# Shaping a minibinder against GreA

The target is GreA from Ralstonia nicotianae, a transcription elongation factor that helps stalled RNA polymerase resume its work. The site spans its N-terminus, a neighboring nonpolar surface and the charged residues along the edge.

Target sequence: MSTIPITKRGAEMLKDELQRLKTKERPAVVNAIAEARAQGDLSENADYDAAKERQGFIEGRILEIESKLAAAQVIDPAGLDADGRIVFGATIDLEDLDSGKPVTYQIVGDDEADLDSGKISISSPIARALIGKYEGDVATVVAPGGEREYEVRAVKYL

The binder is a 69-residue protein with four helices.

Starting sequence: SILEAVERFFEEYLEPGDVYFAFVMLFVLIKNLSREERKEIYRELAERFPELREEFEEMIEEEERRERQ

In silico complex, binder last:
């Protein structure tokens, strides 16, 4: 089983969701099934069908989270001191050399990615180009649409 | 040890030929080591994984260049 990186905050959020699913959602849906079954004719029971569908989502999500946490290496960016090197969890101030525009990204685990908040997946082409680089370096991102160059203006661990 | 942990990641990720995540984990594990300690790890890894020798030798050169700054 291959180890995957996840931030401390990402792991905490998964653990919180797992606890909620196990202690609240799962018992609630088991009770909803029992109540629907007590109504009698299950062949035309919309409450039973909805409860069974929700149970499937809950159990599937529990298994998914457990698998991810079992494979995870948890990394706290706030404790990093990487001597100016970009490593997992870095927040990087970049300049897009084609447009001249600044952009800031944080490199996070695959399940934590959210471009709207500036979080890029460790697996993304831009993260692959940035890992191991230093402040002042130029990273070349190669993607099917061509090459794009970014200058690393600052590396921070927040 | 750090070296043993890093060697395990490289063993895991050499197949199917994408060692990117091994380098990701390497950089995290060595983050607080001195420059000399990092260079020693690169030398050991270059010996253990000769198919990556050029990469580790380049990383040693980068450490030496940055030492002069």
């Amino acid at each position: 089983m291959s180890t995957i990186p996840i931030t401390k905050r990402g792991a905490e959020m998964l653990k919180d969701e797992l606890q909620r699913l196990k202690t609240k959602e799962r018992p609630a849906v088991v009770n909803a099934i029992a109540e629907a079954r007590a109504q009698g004719d299950l062949s035309e029971n919309a409450d039973y069908d909805a409860a069974k569908e929700r149970q499937g989502f809950i159990e599937g999500r529990i298994l998914e989270i457990e698998s991810k946490l079992a494979a995870a290496q948890v990394i706290d960016p706030a404790g990093l001191d990487a001597d100016g090197r970009i490593v997992f969890g870095a927040t990087i101030d970049l300049e897009d050399l084609d447009s001249g525009k600044p952009v800031t990204y944080q490199i996070v685990g695959d399940d934590e990615a959210d471009l709207d908040s500036g979080k890029i997946s460790i697996s993304s082409p831009i993260a692959r180009a940035l890992i191991g680089k230093y402040e002042g370096d130029v990273a070349t991102v190669v993607a099917p649409g061509g090459e794009r160059e970014y200058e690393v203006r600052a590396v921070k661990y927040l | 040890s750090i070296l043993e942990a890093v060697e395990r990641f490289f063993e895991e990720y050499l197949e199917p030929g994408d060692v990117y995540f091994a380098f990701v984990m390497l950089f995290v594990l060595i983050k607080n080591l001195s420059r000399e300690e990092r260079k020693e790890i690169y030398r050991e890894l270059a010996e253990r994984f000769p198919e990556l020798r050029e990469e580790f030798e380049e990383m040693i050169e980068e450490e030496e260049r940055r030492e002069r700054q």

Every structure here is a computed model of the complex, and every outcome is a prediction, not a measurement. Each step makes two mutations in the best design so far, and they carry forward only if they improve on it. Mutated positions always belong to the binder.

## The flanks and the central helix

What do Phe9Leu and Arg66Met do, given that Phe9 rests on GreA's Thr3 and Arg66 on GreA's Tyr134?

Predicted binding is essentially unchanged, so neither is kept. Leu9 has no steady contact, while Met66 still lies against GreA's Tyr134, suggesting that this contact needs no charge.

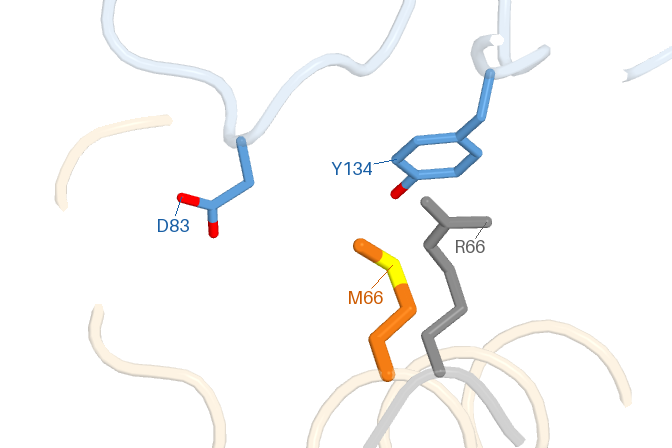
Arg66Met is shown near target Asp83 and Tyr134, with the old side chain gray, the new one orange and target residues blue. Throughout, dashed lines are the polar contacts of just the one model drawn; only those that persist from model to model count as bonds in the text.

In helix 2, Tyr20 touches GreA's Ile122, Arg128 and Ile131 and hydrogen-bonds to the target backbone, while Phe21 touches the same Ile122. How do Tyr20Phe and Phe21Met fare?

The calculation disfavors them. Phe20 keeps the packing without the hydrogen bonds, Met21 meets GreA's Pro5, and binder Asp18 loses its salt bridge to target Arg128. The contacts do not settle which change is responsible.

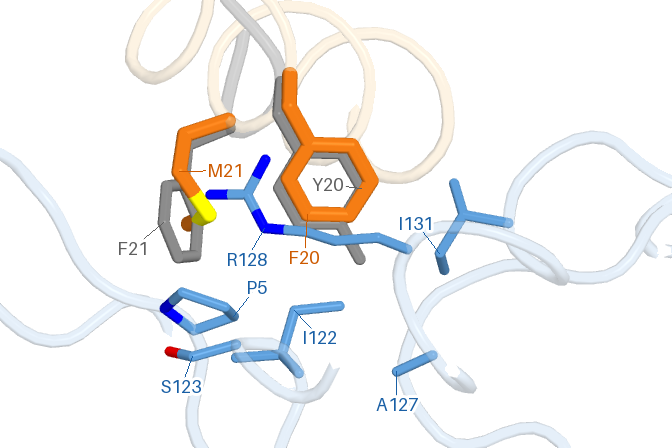
Tyr20Phe and Phe21Met appear with target Pro5, Ile122, Arg128 and Ile131.

What if Val24Met replaces the valine against GreA's Ile122 and Ile131, and Arg66Trp the arginine on GreA's Tyr134?

Binding is predicted to weaken greatly, and the binder can no longer be placed reliably. Methionine may be too long for the valine's space, although the tryptophan could also contribute.

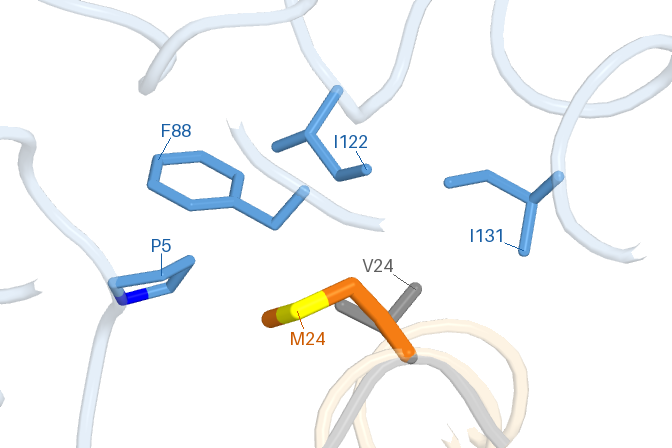
Val24Met appears with target Phe88, Ile122 and Ile131.

Phe21 leans on GreA's Ile122, and Glu62, in helix 4, on GreA's Tyr134. What comes of Phe21Asp with Glu62Leu?

The pair is strongly disfavored by the calculation. Leu62 preserves its contact, but Asp21 finds no steady partner and binder Val28 leaves target Ile75. A short, charged side chain probably suits this nonpolar surface poorly.

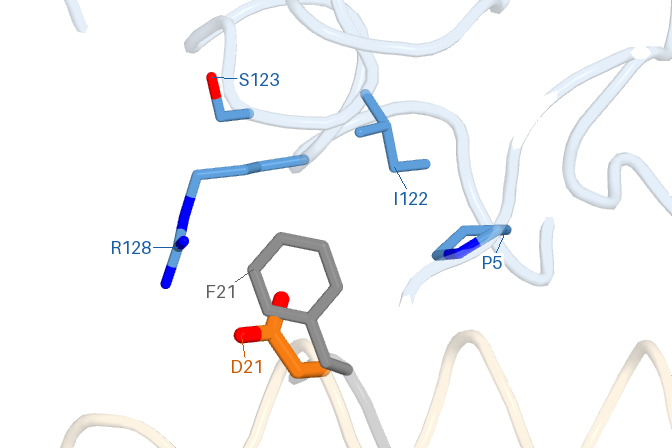
Phe21Asp is shown with target Pro5, Ile122 and Arg128.

How about Val24Ile and Phe27Ile, where Val24 meets GreA's Ile122 and Ile131, and Phe27 covers GreA's Arg85, Val87, Ile131 and Gly132?

This step is predicted to weaken binding sharply, and it yields no trustworthy arrangement of the complex. Both replacements are hydrophobic, so shape seems to matter at one or both positions.

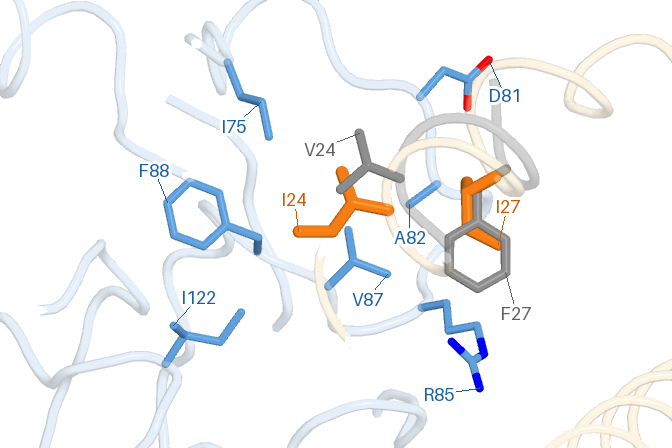
Phe27Ile and Val24Ile appear with target Arg85, Val87 and Ile122, with the earlier binder superimposed on the new model.

## The target's N-terminus and the surface beside it

Glu12 only grazes GreA's first three residues, and Met25 lies against GreA's Gln73. What follows from Glu12Tyr and Met25Gln?

Weaker binding is predicted. Tyr12 settles on target Met1 and Ser2, and Gln25 hydrogen-bonds to target Thr3 and Gln73, but binder Phe9, Asp18 and Val24 lose contacts. The new hydrogen bonds may not repay the cost of taking a polar group out of water.

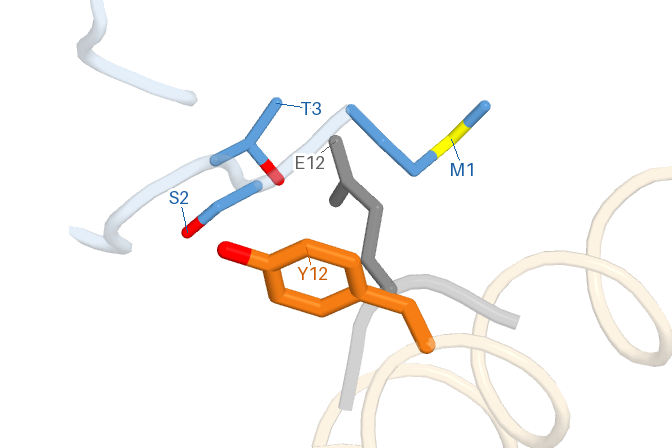
Glu12Tyr is shown with target Met1, Ser2 and Thr3.

What happens with Glu12Leu at that same lightly engaged position, plus Phe21Leu at the ring on GreA's Ile122?

The calculation disfavors the combination. Leu12 reaches target Met1 and Ser2, and Leu21 target Pro5 and Ile122. Losses elsewhere may outweigh this packing: binder Arg35 parts from target Asp83, and binder Glu62 from target Tyr134.

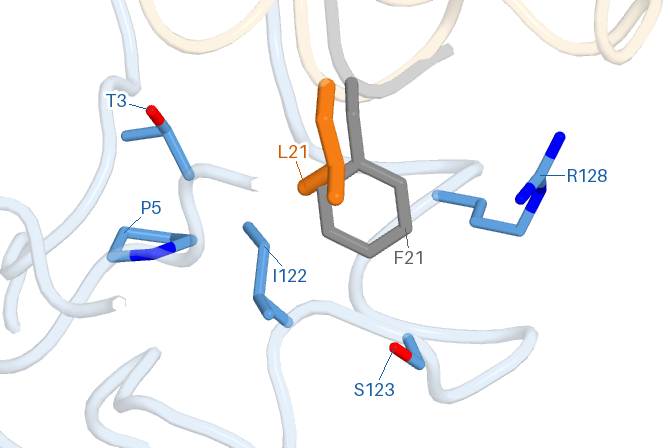
Phe21Leu appears with target Pro5, Ile122 and Arg128.

Phe27 spans GreA's Arg85, Val87, Ile131 and Gly132, whereas Glu44 has no steady partner. How do Phe27Leu and Glu44Arg compare?

They are predicted to weaken binding. Leu27 retains only target Arg85 and Val87, and Arg44 stays unengaged. The broad aromatic ring probably bridges a surface that leucine cannot.

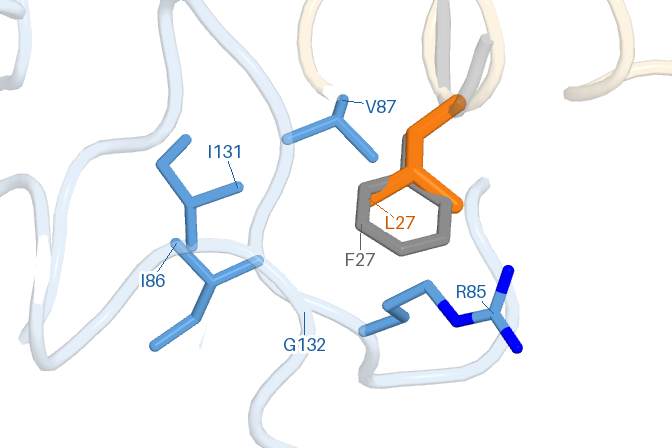
Phe27Leu is shown with target Arg85, Val87, Ile131 and Gly132.

What is the effect of Met25Ser and Val28Trp, at positions resting on GreA's Gln73 and Ile75, respectively?

Predicted binding becomes far weaker, with no dependable placement of the binder. Tryptophan may crowd the interface and serine may give up useful packing, but the effects cannot be separated.

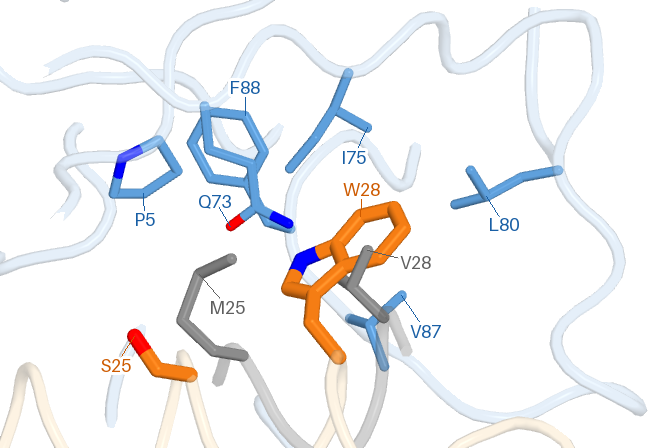
Val28Trp and Met25Ser appear with target Gln73, Ile75, Leu80 and Val87.

Pro16, in helix 1, makes no lasting target contact, and Phe21 sits on GreA's Ile122. Where do Pro16Leu and Phe21Met lead?

The calculation slightly favors them, and both are carried forward. Leu16 brushes target Ser2, and Met21 packs against target Pro5. Since Phe21Met was earlier part of a disfavored pair, its companion seems to matter; replacing proline may ease the local backbone.

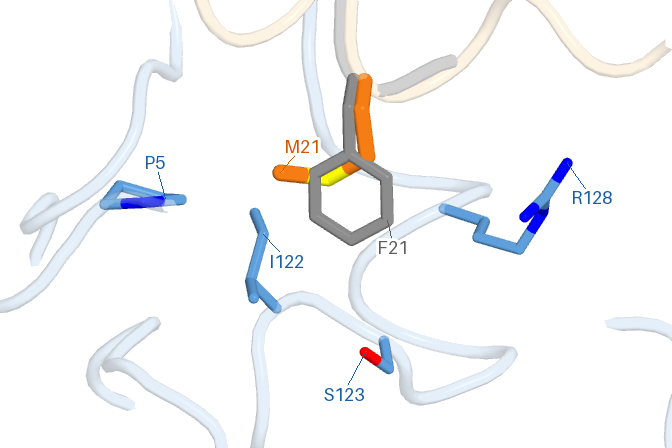
Phe21Met is shown with target Pro5, Ile122 and Arg128.

## Around the target's Arg128 and Asp83

What about Tyr20Asp, at the ring against GreA's Ile122, Arg128 and Ile131, together with Met59Leu, at a position without steady contact?

Binding is predicted to weaken slightly. Asp20 forms a salt bridge with target Arg128 but leaves both isoleucines, and Leu59 just grazes target Arg85. The charge pair may partly compensate for the missing ring.

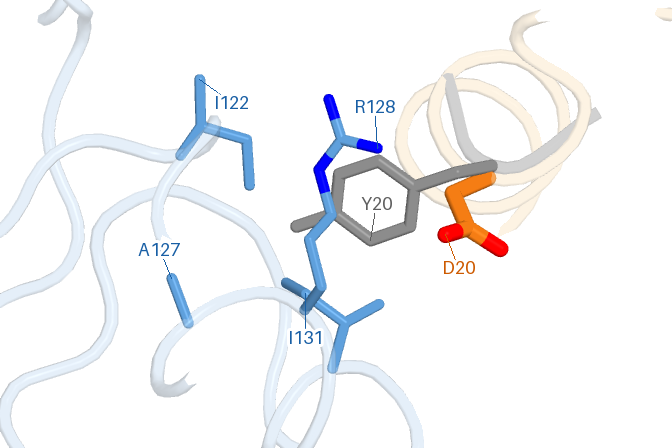
Tyr20Asp appears with target Ile122, Arg128 and Ile131.

Asp18 forms a salt bridge with GreA's Arg128, and Arg66 lies on GreA's Tyr134. What do Asp18Tyr and Arg66Asn bring?

The calculation heavily disfavors this step. The binder's position is too uncertain for contacts to explain why, so the lost salt bridge cannot be assumed to be the cause.

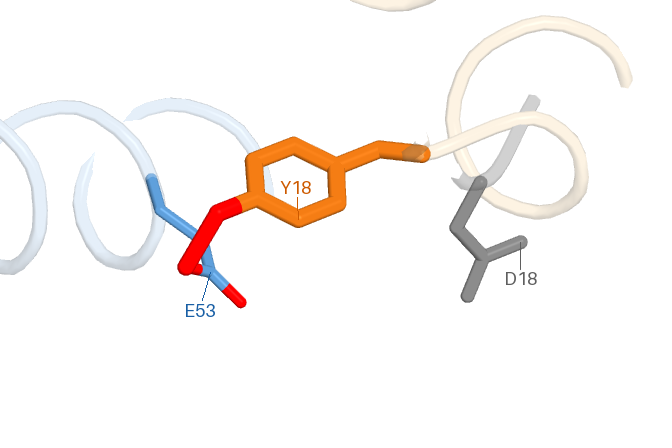
Asp18Tyr is shown with target Glu53, with the earlier binder overlaid on the new model.

In helix 3, Arg35 and Arg38 both pair with GreA's Asp83, and Arg38 is also near GreA's positively charged Arg85. How do Arg35Tyr and Arg38Lys perform?

Predicted binding stays about level, and the arginines remain. Tyr35 hydrogen-bonds to target Asp83, while Lys38 has no salt bridge and stays near target Arg85. These salt bridges appear replaceable, perhaps because water competes for the charges.

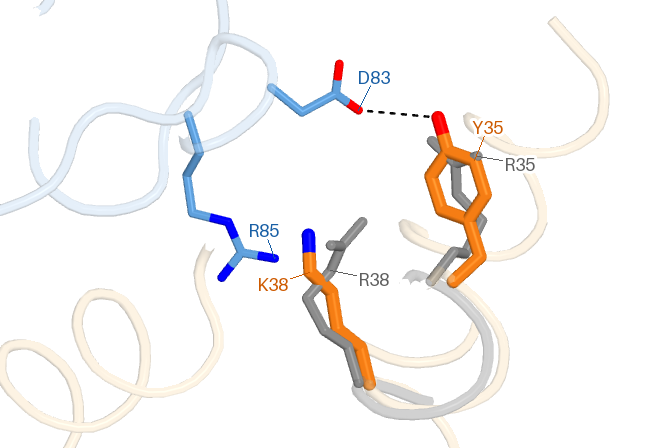
Arg38Lys and Arg35Tyr appear with target Asp83 and Arg85.

Tyr20 packs against GreA's Ile122, Arg128 and Ile131, with a hydrogen bond to the backbone of that Ile122, and Lys31 touches GreA's Leu80. What results from Tyr20Phe with Lys31Ala?

The pair is predicted to strengthen binding and joins the best design so far. Phe20 keeps the packing, Ala31 meets target Ala82 with a backbone hydrogen bond, and binder Val28 gains target Leu80, Val87 and Phe88, although binder Asp18 loses its salt bridge. The small alanine may let the helix sit closer. Neither mutation is tested alone, however, and Tyr20Phe was earlier in a disfavored pair.

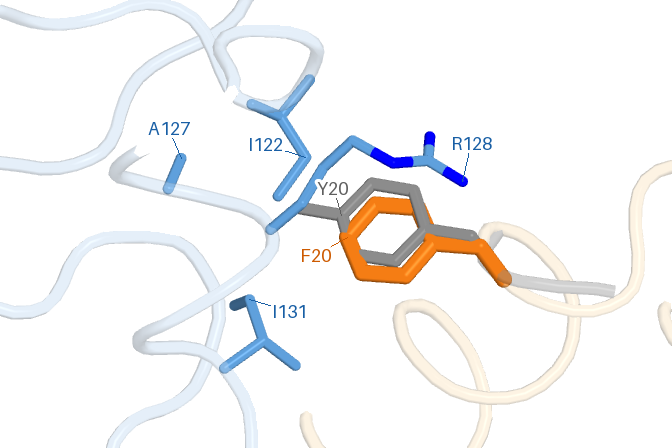
Tyr20Phe is shown with target Ile122, Ala127, Arg128 and Ile131.

## The face of helix 2 and its neighbors

What do Val24Tyr and Tyr42Asp change, when Val24 touches GreA's Ile122 and Ile131 and Tyr42 hydrogen-bonds to GreA's Arg85?

Much weaker binding is predicted, and no reliable complex emerges. Every larger residue tried at binder position 24 shares this result, which suggests a tight space, though each comes with a second mutation.

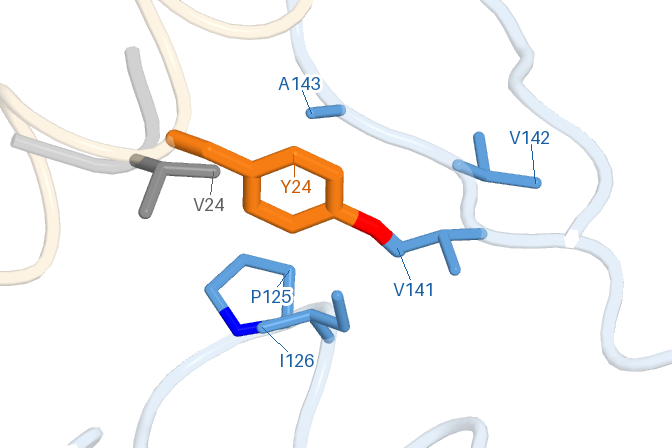
Val24Tyr appears with target Pro125, Ile126 and Val142, with the earlier binder superimposed on the new model.

Met25 now contacts GreA's Pro5 and Gln73, while Glu36 has no steady partner. How are Met25Phe and Glu36Ala received?

They are slightly favored by the calculation, and both are kept. Phe25 covers target Thr3, Ile4, Pro5 and Gln73, while Ala36 stays unengaged. The ring's wider reach is a plausible reason, though alanine could also steady its helix.

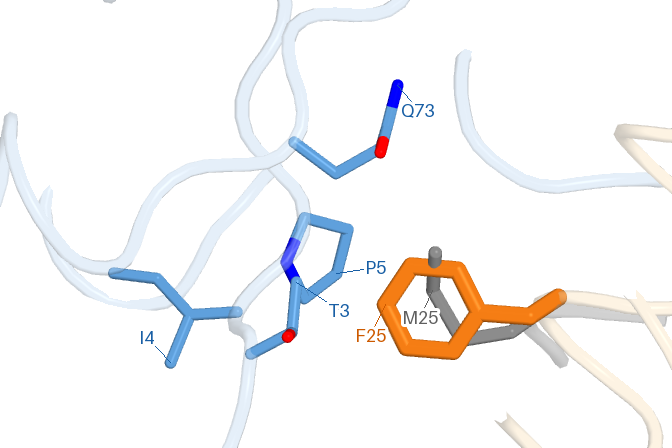
Met25Phe is shown with target Thr3, Ile4, Pro5 and Gln73.

Phe20 lies on GreA's Ile122, Arg128 and Ile131. Asn32, in a binder loop, touches GreA's Leu80 and hydrogen-bonds to the backbone of GreA's Gly79 and Asp81. What happens with Phe20Val and Asn32Thr?

This step is predicted to weaken binding. Val20 reaches only target Arg128, and Thr32 merely skims target Asp81. Both the lost packing and the lost hydrogen bonds could contribute.

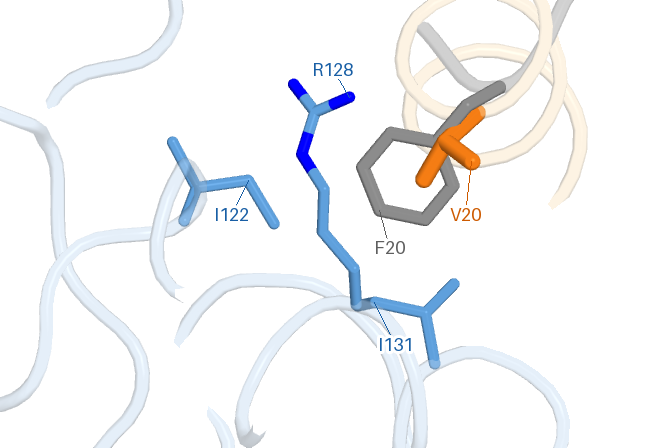
Phe20Val appears with target Ile122, Arg128 and Ile131.

What if Phe20Gln replaces that same ring, while Tyr13Val replaces a residue that rests on GreA's Ser2 and hydrogen-bonds to the backbone of GreA's Thr3?

The calculation strongly disfavors the pair. Gln20 hydrogen-bonds to target Arg128 but misses the isoleucines, and Val13 touches only target Met1. Binder Phe9 and Glu12 also lose target Thr3, so two parts of the interface probably suffer together.

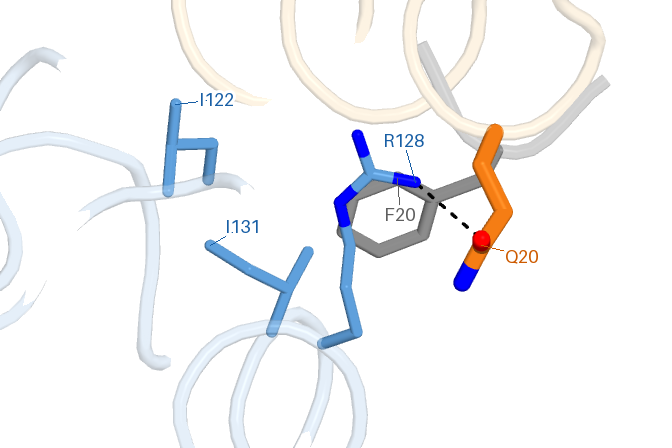
Phe20Gln is shown with target Ile122, Arg128 and Ile131.

Glu12 and Tyr13 each touch GreA's Ser2 and hydrogen-bond to the backbone of GreA's Thr3. What comes of Glu12Tyr and Tyr13Glu, which swap them?

Binding is predicted to weaken. Tyr12 has no steady contact, and Glu13 scarcely reaches target Thr3. Holding the target's N-terminus seems to depend on where each side chain projects from the helix.

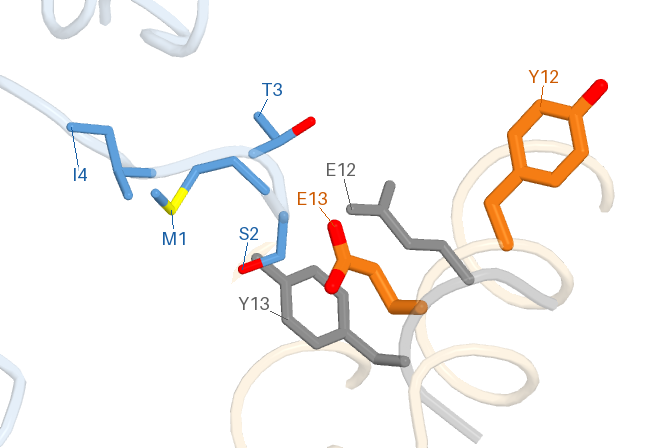
Tyr13Glu and Glu12Tyr appear with target Met1, Ser2, Thr3 and Ile4.

## The interface as a whole

The best design overall carries Pro16Leu, Tyr20Phe, Phe21Met, Met25Phe, Lys31Ala and Glu36Ala. The calculation greatly favors it over the start and models its interface with confidence.

Final sequence: SILEAVERFFEEYLELGDVFMAFVFLFVLIANLSRAERKEIYRELAERFPELREEFEEMIEEEERRERQ

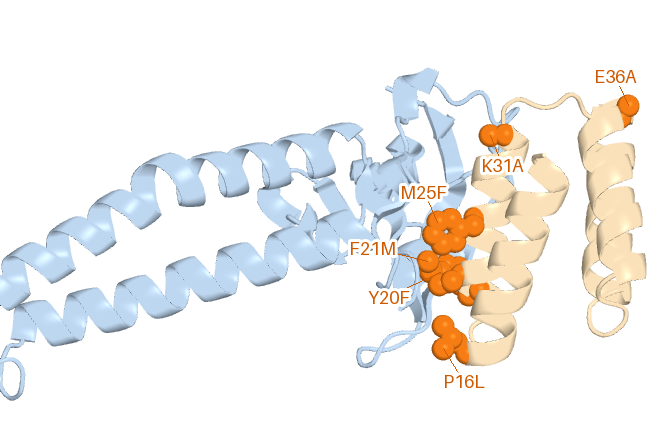
The final complex shows the target in pale blue and the binder in pale orange, with side chains that differ from the start as orange spheres.

What does GreA want from a binder?

The predictions favor a closely fitted nonpolar face on helix 2, though paired mutations make each preference an inference. That face has an aromatic ring at position 20 for target Ile122, Arg128 and Ile131, and phenylalanine at 27 to span target Arg85, Val87, Ile131 and Gly132. Methionine at 21 and phenylalanine at 25 cover the area around target Pro5. Compact valines suit 24 and 28, while alanine at 31 and asparagine at 32 fit the target loop from Gly79 to Ala82.

On the flanks, the models favor keeping binder Glu12 and Tyr13 against the target's N-terminal backbone. The salt bridges from binder positions 35 and 38 to target Asp83 look more negotiable. The predictions argue against enlarging 24 or 28, removing the rings at 13, 20 or 27, placing aspartate at 21, or trading broad nonpolar packing for a local polar contact.